Scientist: The target is a Staphylococcus ribosomal protein eL8/eL30/eS12/Gadd45 domain-containing protein, possibly one domain of it: MNQQQILNFLGLAMRAGKVKTGESVILAELKKHRLKLVLIASDASDNTKNNLINKCHSYQTPYRIISHRDDLGDALGKSARVNIGITDQGFAKKLMSMIDE

The starting nanobody, numbered sequentially along the chain, is: QVQLQESGGGVVGPGGSLRLACAFSGRISSNMIMAWFRQTPGEERDFVAAIMLKSDSTSYGDFVEGRFTITRDNAKNTVNLQMNFLKPEDTADYYCAAFNRTESGRNVLYWGQGTQVTVSS

This is the structural model for those sequences.
């Protein structure tokens, strides 16, 4: 799937109110099992990526590493973002399907 | 710059079907996503379905549970929502929406006027 189409769909998810961002917010939502997918910027540091991956494993939440922080931020209409949480299963399943193609 | 007009709402009994249509015109990009949302009084709009104009790829909100199908008719410039096995919980105003990221990176969301669906015994 074209990465631009993935980012465009992520933007729709944000407008639909189904996106959370921010390290502390993501961790809190993971602990409450409210995230259906975590997206991690490919240009995040190895420490950041490994920490997020470990937390996703601990809370049995799927994750994907995609794009870059500036592109992810732009998709949400915000500044650079290294972590993004998807709270809706429909959006999460579609995003994973688009990414895995 | 994008004009959206919904139609097809009405009153139906539980288990019934309705077909909503959204006519769209104006400055349409192949990168646009067309979507349906719904709203009950006092609540925020909830995601129902989306179709990506470039690929015809579709997505649905969890509550749809396979009961609704979004399609598009290129000849009529419409996006349709076939709703089957309707429940009283599906009673809402249904809105057509168009979403695009502009070349400047801005996210733009256009809304139609809405069409009422009432599911009652």
């Amino acid at each position: 799937m074209n990465q631009q189409q993935i980012l465009n769909f992520l933007g729709l998810a944000m407008r639909a109110g189904k996106v959370k961002t921010g390290e502390s917010v993501i961790l809190a939502e993971l602990k409450k099992h409210r995230l259906k997918l975590v997206l991690i910027a490919s240009d995040a540091s190895d420490n950041t990526k490994n920490n997020l991956i470990n937390k996703c494993h601990s809370y049995q939440t799927p994750y994907r590493i995609i794009s870059h922080r500036d592109d992810l931020g732009d998709a949400l209409g915000k500044s650079a973002r290294v972590n993004i949480g998807i709270t809706d299963q429909g959006f999460a399943k579609k995003l994973m399907s688009m990414i895995d193609e | 710059q994008v004009q959206l007009q919904e139609s097809g709402g009405g009153v139906v009994g539980p288990g019934g079907s309705l077909r909503l249509a959204c006519a769209f015109s104006g400055r349409i990009s192949s990168n646009m996503i067309m979507a349906w949302f719904r709203q009950t009084p006092g609540e925020e709009r909830d995601f129902v379905a989306a179709i990506m104009l470039k690929s015809d790829s579709t997505s649905y909100g969890d509550f749809v549970e396979g009961r609704f199908t979004i399609t598009r008719d290129n000849a009529k410039n419409t996006v349709n929502l076939q709703m089957n096995f309707l429940k009283p919980e599906d009673t809402a105003d249904y809105y057509c929406a168009a979403f695009n990221r502009t070349e400047s990176g801005r996210n733009v969301l256009y809304w139609g006027q809405g069409t009422q669906v009432t599911v009652s015994s």

Colleague: Every structure and binding effect here is computed, not measured.

Scientist: How is binding affected by changing the binder's isoleucine 33 to tyrosine, threonine 58 to aspartate and asparagine 107 to glutamine?

Colleague: Predicted binding falls sharply. Originally, Ile33 in CDR1 rests against the target's Asn8, Phe9 and Leu12, Thr58 in CDR2 grazes target Lys94, and Asn107 in CDR3 hydrogen-bonds to the target's Ala75 backbone. The variant has no reliable placement, and no single substitution can be blamed.

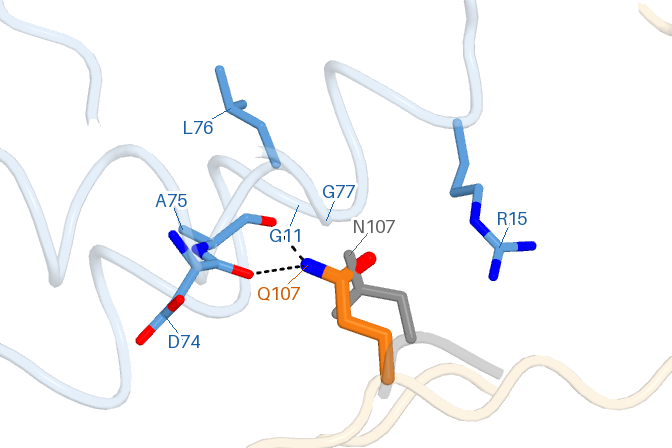
Asparagine 107 to glutamine near target Arg15 and Ala75, with the old side chain gray, the new one orange and target residues blue. Here and below, any dashes link polar atoms that lie close in one sampled model; a bond that most other predictions lack is treated as absent in the text.

Scientist: Does isoleucine 33 to phenylalanine alone favour or disfavour binding?

Colleague: It strongly disfavours predicted binding, leaving no dependable pose. Both side chains are hydrophobic, so shape is the likely problem: a ring may not fit where isoleucine meets target Phe9 and Leu12.

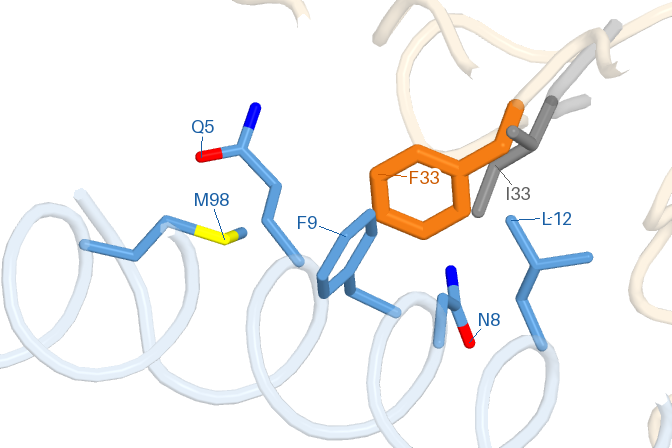
Isoleucine 33 to phenylalanine, with target Asn8, Phe9 and Leu12.

Scientist: What does asparagine 100 to glutamate, in CDR3, mean for target engagement?

Colleague: Engagement is predicted to strengthen, making this the best design so far. Asn100 only brushes target Asn8, and glutamate makes no lasting contact. The neighbouring Arg101 now packs against target Asp74, so the benefit may be indirect, through the loop's conformation.

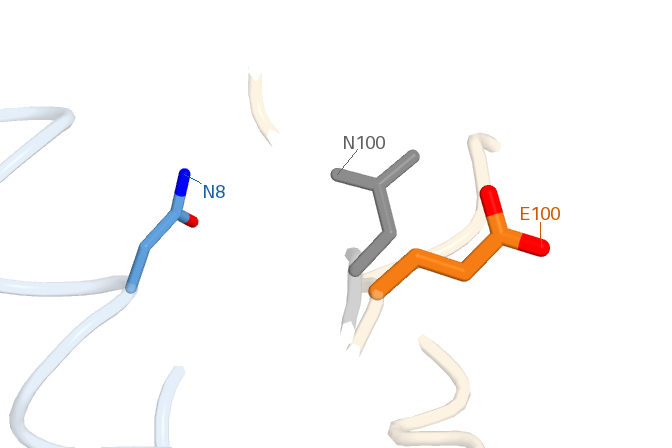
Asparagine 100 to glutamate, with target Asn8.

Scientist: With Glu100 in place, is isoleucine 33 to phenylalanine worth pursuing?

Colleague: No, it is predicted to bind far worse. Isoleucine's packing on target Asn8, Phe9 and Leu12 again gives way to an uncertain pose.

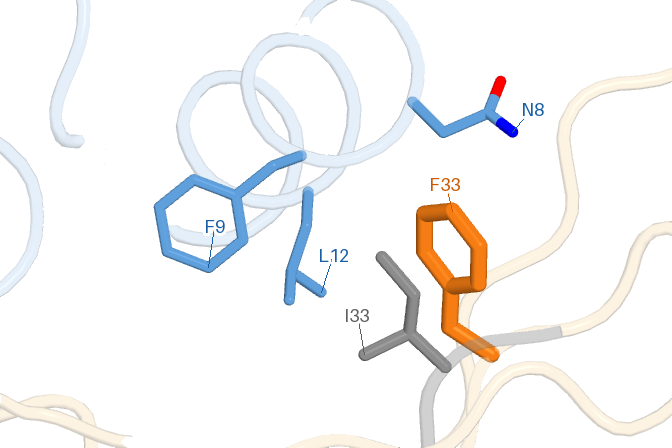
Isoleucine 33 to phenylalanine, with target Asn8, Phe9 and Leu12.

Scientist: How does binding respond to asparagine 31 to histidine, arginine 101 to serine and leucine 109 to tyrosine?

Colleague: Predicted binding drops steeply. Beforehand, Asn31 in CDR1 skims target Asn8, while in CDR3 Arg101 hydrogen-bonds to the target's Asp74 backbone and Leu109 leans on target Arg15. Serine may be too short and tyrosine too bulky, but without a trustworthy pose the cause stays open.

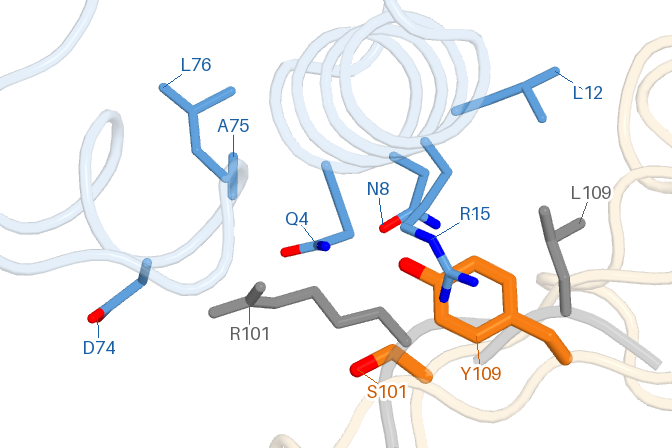
Arginine 101 to serine and leucine 109 to tyrosine, laid onto the earlier design's pose, with target Arg15 and Asp74.

Scientist: Does methionine 52 to phenylalanine, in CDR2, help or hinder?

Colleague: It favours predicted binding and joins Glu100 in the best design so far. Methionine touches target Gln5, Phe9 and Met98, and phenylalanine keeps Phe9 and Met98. With no added contact to explain the gain, I infer that a rigid ring fits this hydrophobic patch better.

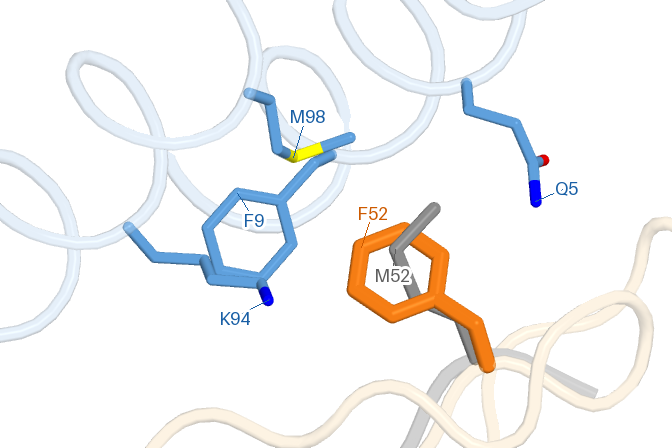
Methionine 52 to phenylalanine, with target Phe9 and Met98.

Scientist: What follows from serine 57 to glycine, phenylalanine 99 to methionine and asparagine 107 to tyrosine?

Colleague: Probably much weaker engagement. Glycine in CDR2 gives up serine's hydrogen bond to target Lys94, and methionine in CDR3 loses the ring's contact with target Arg15. Tyr107 reaches target Leu7, but asparagine's bonds to target Arg15 and Ala75 vanish, as does the hold of the binder's Arg101 on Asp74. The new packing apparently cannot compensate.

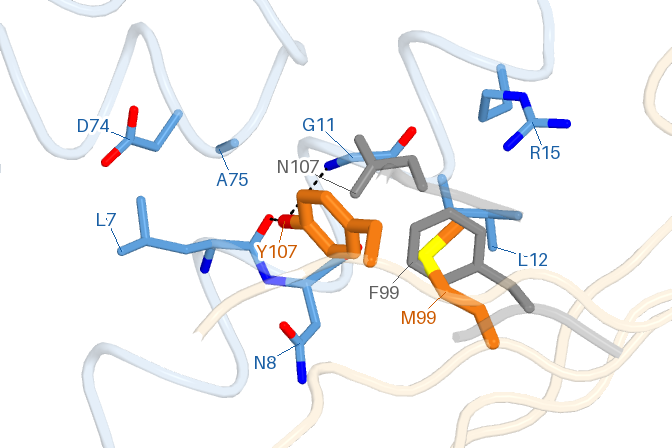
Asparagine 107 to tyrosine and phenylalanine 99 to methionine, with target Leu7, Leu12 and Arg15.

Scientist: Is a variant with serine 55 to asparagine, phenylalanine 99 to tyrosine and arginine 101 to lysine worth pursuing?

Colleague: Not for binding, which is predicted to stay about the same, so it isn't kept. Asn55 in CDR2 just reaches target Gln5, where serine had no steady contact. Tyrosine preserves the ring's packing on target Asn8, Gly11, Leu12 and Arg15, and lysine retains the bond to the target's Asp74 backbone.

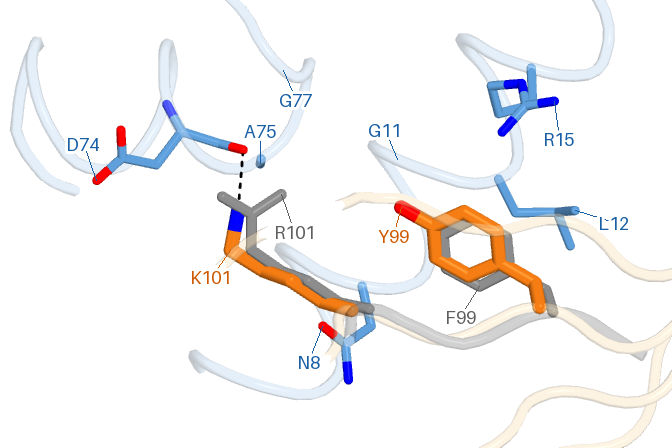
Phenylalanine 99 to tyrosine and arginine 101 to lysine, with target Leu12, Arg15 and Asp74.

Scientist: How is binding affected by isoleucine 33 to tyrosine, serine 59 to glycine and valine 108 to lysine?

Colleague: It goes far down in the prediction, with no credible pose. Ser59 in CDR2 had sat against target Phe9 and Lys94, and Val108 in CDR3 had grazed target Arg15, which could repel lysine. Another ring replacing Ile33 is a suspect, though it isn't isolated here.

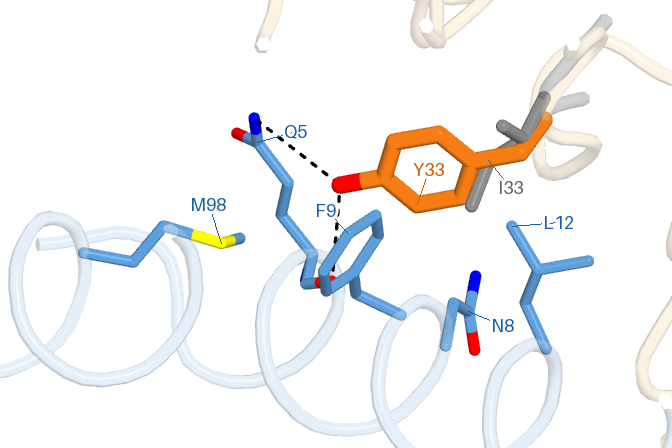
Isoleucine 33 to tyrosine, with target Asn8, Phe9 and Leu12.

Scientist: Do serine 57 to aspartate, phenylalanine 99 to tyrosine and arginine 101 to lysine favour binding or disfavour it?

Colleague: They favour predicted binding, and all enter the best design so far. Asp57 turns serine's hydrogen bond with target Lys94 into a salt bridge and also bonds to target Gln5. Tyr99 packs as before, and Lys101 adds a salt bridge to target Asp74. Framework contacts shift too, with the binder's Asp46 losing its bridge to target Lys18. Tyr99 and Lys101 brought no gain alongside Asn55, which points to aspartate without proving it.

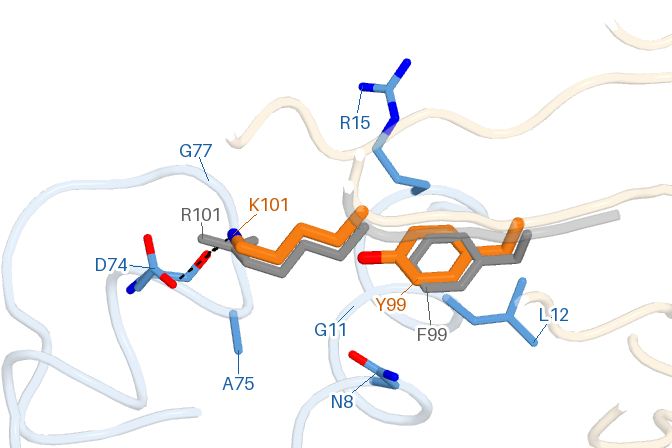
Phenylalanine 99 to tyrosine and arginine 101 to lysine, with target Leu12, Arg15 and Asp74.

Scientist: What would lysine 54 to arginine, in CDR2, do to engagement?

Colleague: Probably little, and lysine stays. The charge is conserved, and neither side chain has a persistent contact with the target.

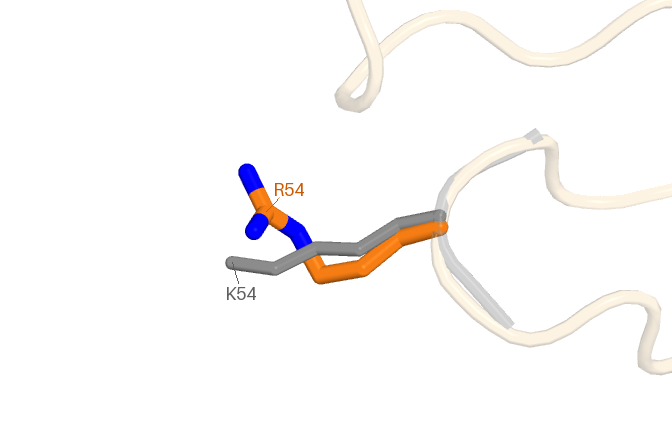
Lysine 54 to arginine, with no target residue close enough to draw.

Scientist: Is phenylalanine 52 to threonine worth pursuing?

Colleague: No, predicted binding is far worse. In the best design so far, the ring covers target Gln5, Phe9 and Met98, whereas threonine holds none of them, presumably being too short and polar. The framework's Phe37 also loses target Phe91, despite polar contacts gained elsewhere.

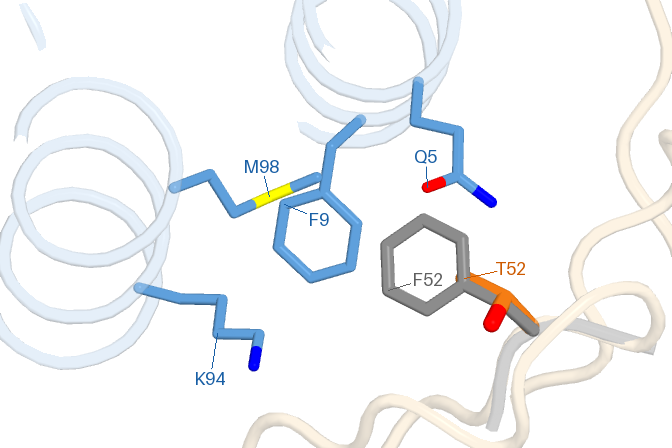
Phenylalanine 52 to threonine, with target Gln5, Phe9 and Met98.

Scientist: What happens to binding with serine 55 to glycine, serine 59 to arginine and asparagine 107 to glycine?

Colleague: It is predicted to fall a long way. Gly55 loses a faint touch on target Gln5, and Gly107 loses packing on target Arg15 and the bond to Ala75. Arg59 extends to target Met98 but puts positive charge beside Lys94, perhaps explaining why the binder's Asp57 loses its salt bridge. The glycines may also loosen the loops.

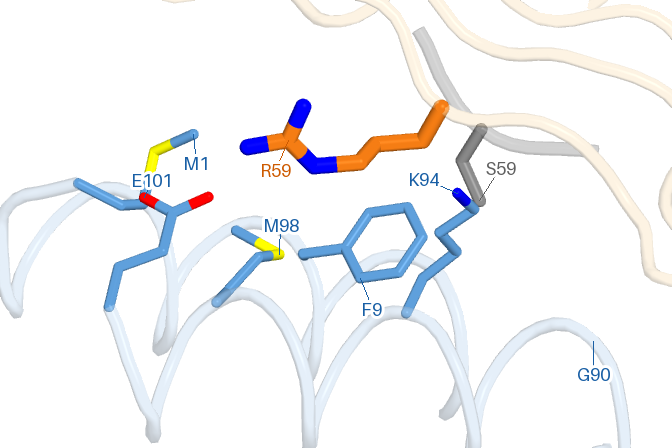
Serine 59 to arginine, with target Phe9, Lys94 and Met98.

Scientist: Do alanine 35 to isoleucine, phenylalanine 52 to tryptophan and tyrosine 99 to phenylalanine help or hinder?

Colleague: They heavily disfavour predicted binding. Ile35 in CDR1 presses on target Leu12, which alanine only grazed. However, Trp52 trades target Gln5 and Met98 for Lys94, and both Phe99 and the binder's Ile33 lose target Asn8. Phenylalanine packed well at 99 earlier, so crowding by the larger newcomers seems likelier.

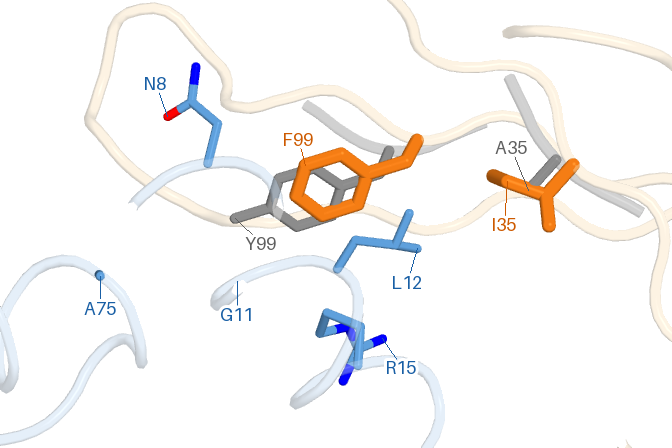
Tyrosine 99 to phenylalanine and alanine 35 to isoleucine, with target Asn8, Leu12 and Arg15.

Scientist: What is the consequence of serine 29 to proline, serine 55 to asparagine and asparagine 107 to glutamine?

Colleague: Probably stronger engagement, and this becomes the best design so far. Asn55 turns a light touch on target Gln5 into a hydrogen bond. Gln107 loses a backbone bond to target Arg15 but still packs there, keeps the Ala75 bond and reaches Leu76. Position 29 stays off the target, though proline may stiffen CDR1, where Asn31 regains a backbone bond to target Asn8. The credit can't be divided.

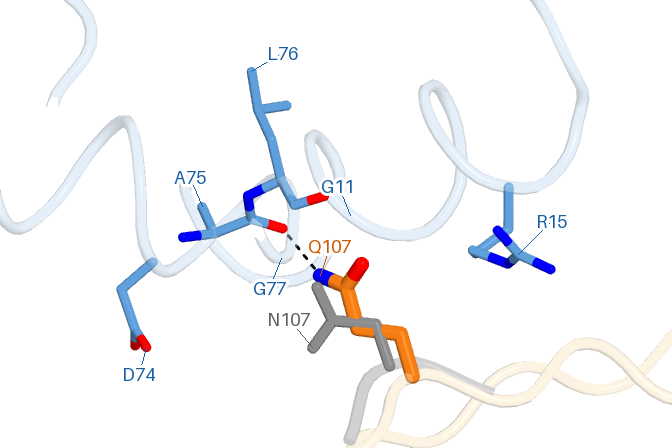
Asparagine 107 to glutamine, with target Arg15, Ala75 and Leu76.

Scientist: Is it worth pursuing phenylalanine 52 to methionine, asparagine 55 to tyrosine and serine 59 to tryptophan?

Colleague: No, the variant is expected to bind much worse. Met52 lets go of target Phe9 and Met98, and Tyr55 replaces the hydrogen bond to target Gln5 with packing. Trp59 touches the same residues as serine, but its bulk may displace the binder's Asp57, whose salt bridge disappears.

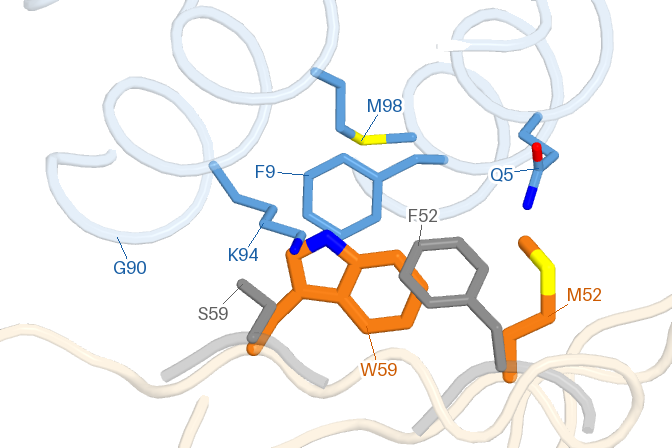
Serine 59 to tryptophan and phenylalanine 52 to methionine, with target Phe9, Lys94 and Met98.

Scientist: How does aspartate 57 to threonine affect binding?

Colleague: Predicted binding goes down, so aspartate stays. The hydrogen bond to target Gln5 and salt bridge to Lys94 fade to glancing contacts. This lone substitution supports the value of a carboxylate here.

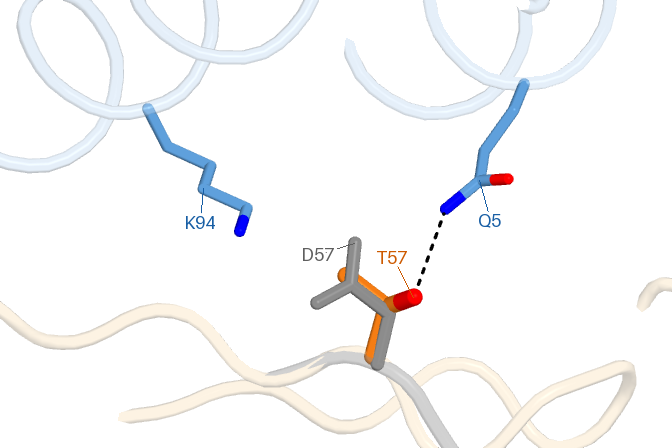
Aspartate 57 to threonine, with target Gln5 and Lys94.

Scientist: Which design is best overall?

Colleague: The one carrying Pro29, Phe52, Asn55, Asp57, Tyr99, Glu100, Lys101 and Gln107. It has a confidently modelled interface and is predicted to bind far better than the start: QVQLQESGGGVVGPGGSLRLACAFSGRIPSNMIMAWFRQTPGEERDFVAAIFLKNDDTSYGDFVEGRFTITRDNAKNTVNLQMNFLKPEDTADYYCAAYEKTESGRQVLYWGQGTQVTVSS

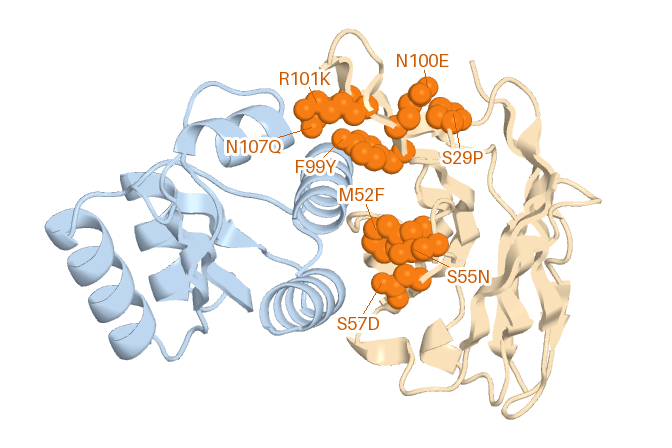
The final complex, with the target pale blue, the binder pale orange and side chains that differ from the start as orange spheres.

Scientist: What does this target want from a binder?

Colleague: The predictions favour close-fitting hydrophobic side chains on its helices: the binder's Ile33 against target Phe9 and Leu12, Phe52 against Phe9 and Met98, and an aromatic at 99 across Leu12 and Arg15. Framework Phe37 and Phe47 cover target Phe91.

Around that core, they favour an acid at binder position 57 for target Lys94, a base at 101 for Asp74, and amides at 55 and 107 for Gln5 and the Ala75 backbone. Glu100 seems to help indirectly.

They disfavour a ring at binder position 33 and a short polar residue at 52. Tryptophan at 52, bulk at 59 and glycines at contact positions also look risky, though those appear only in combined substitutions.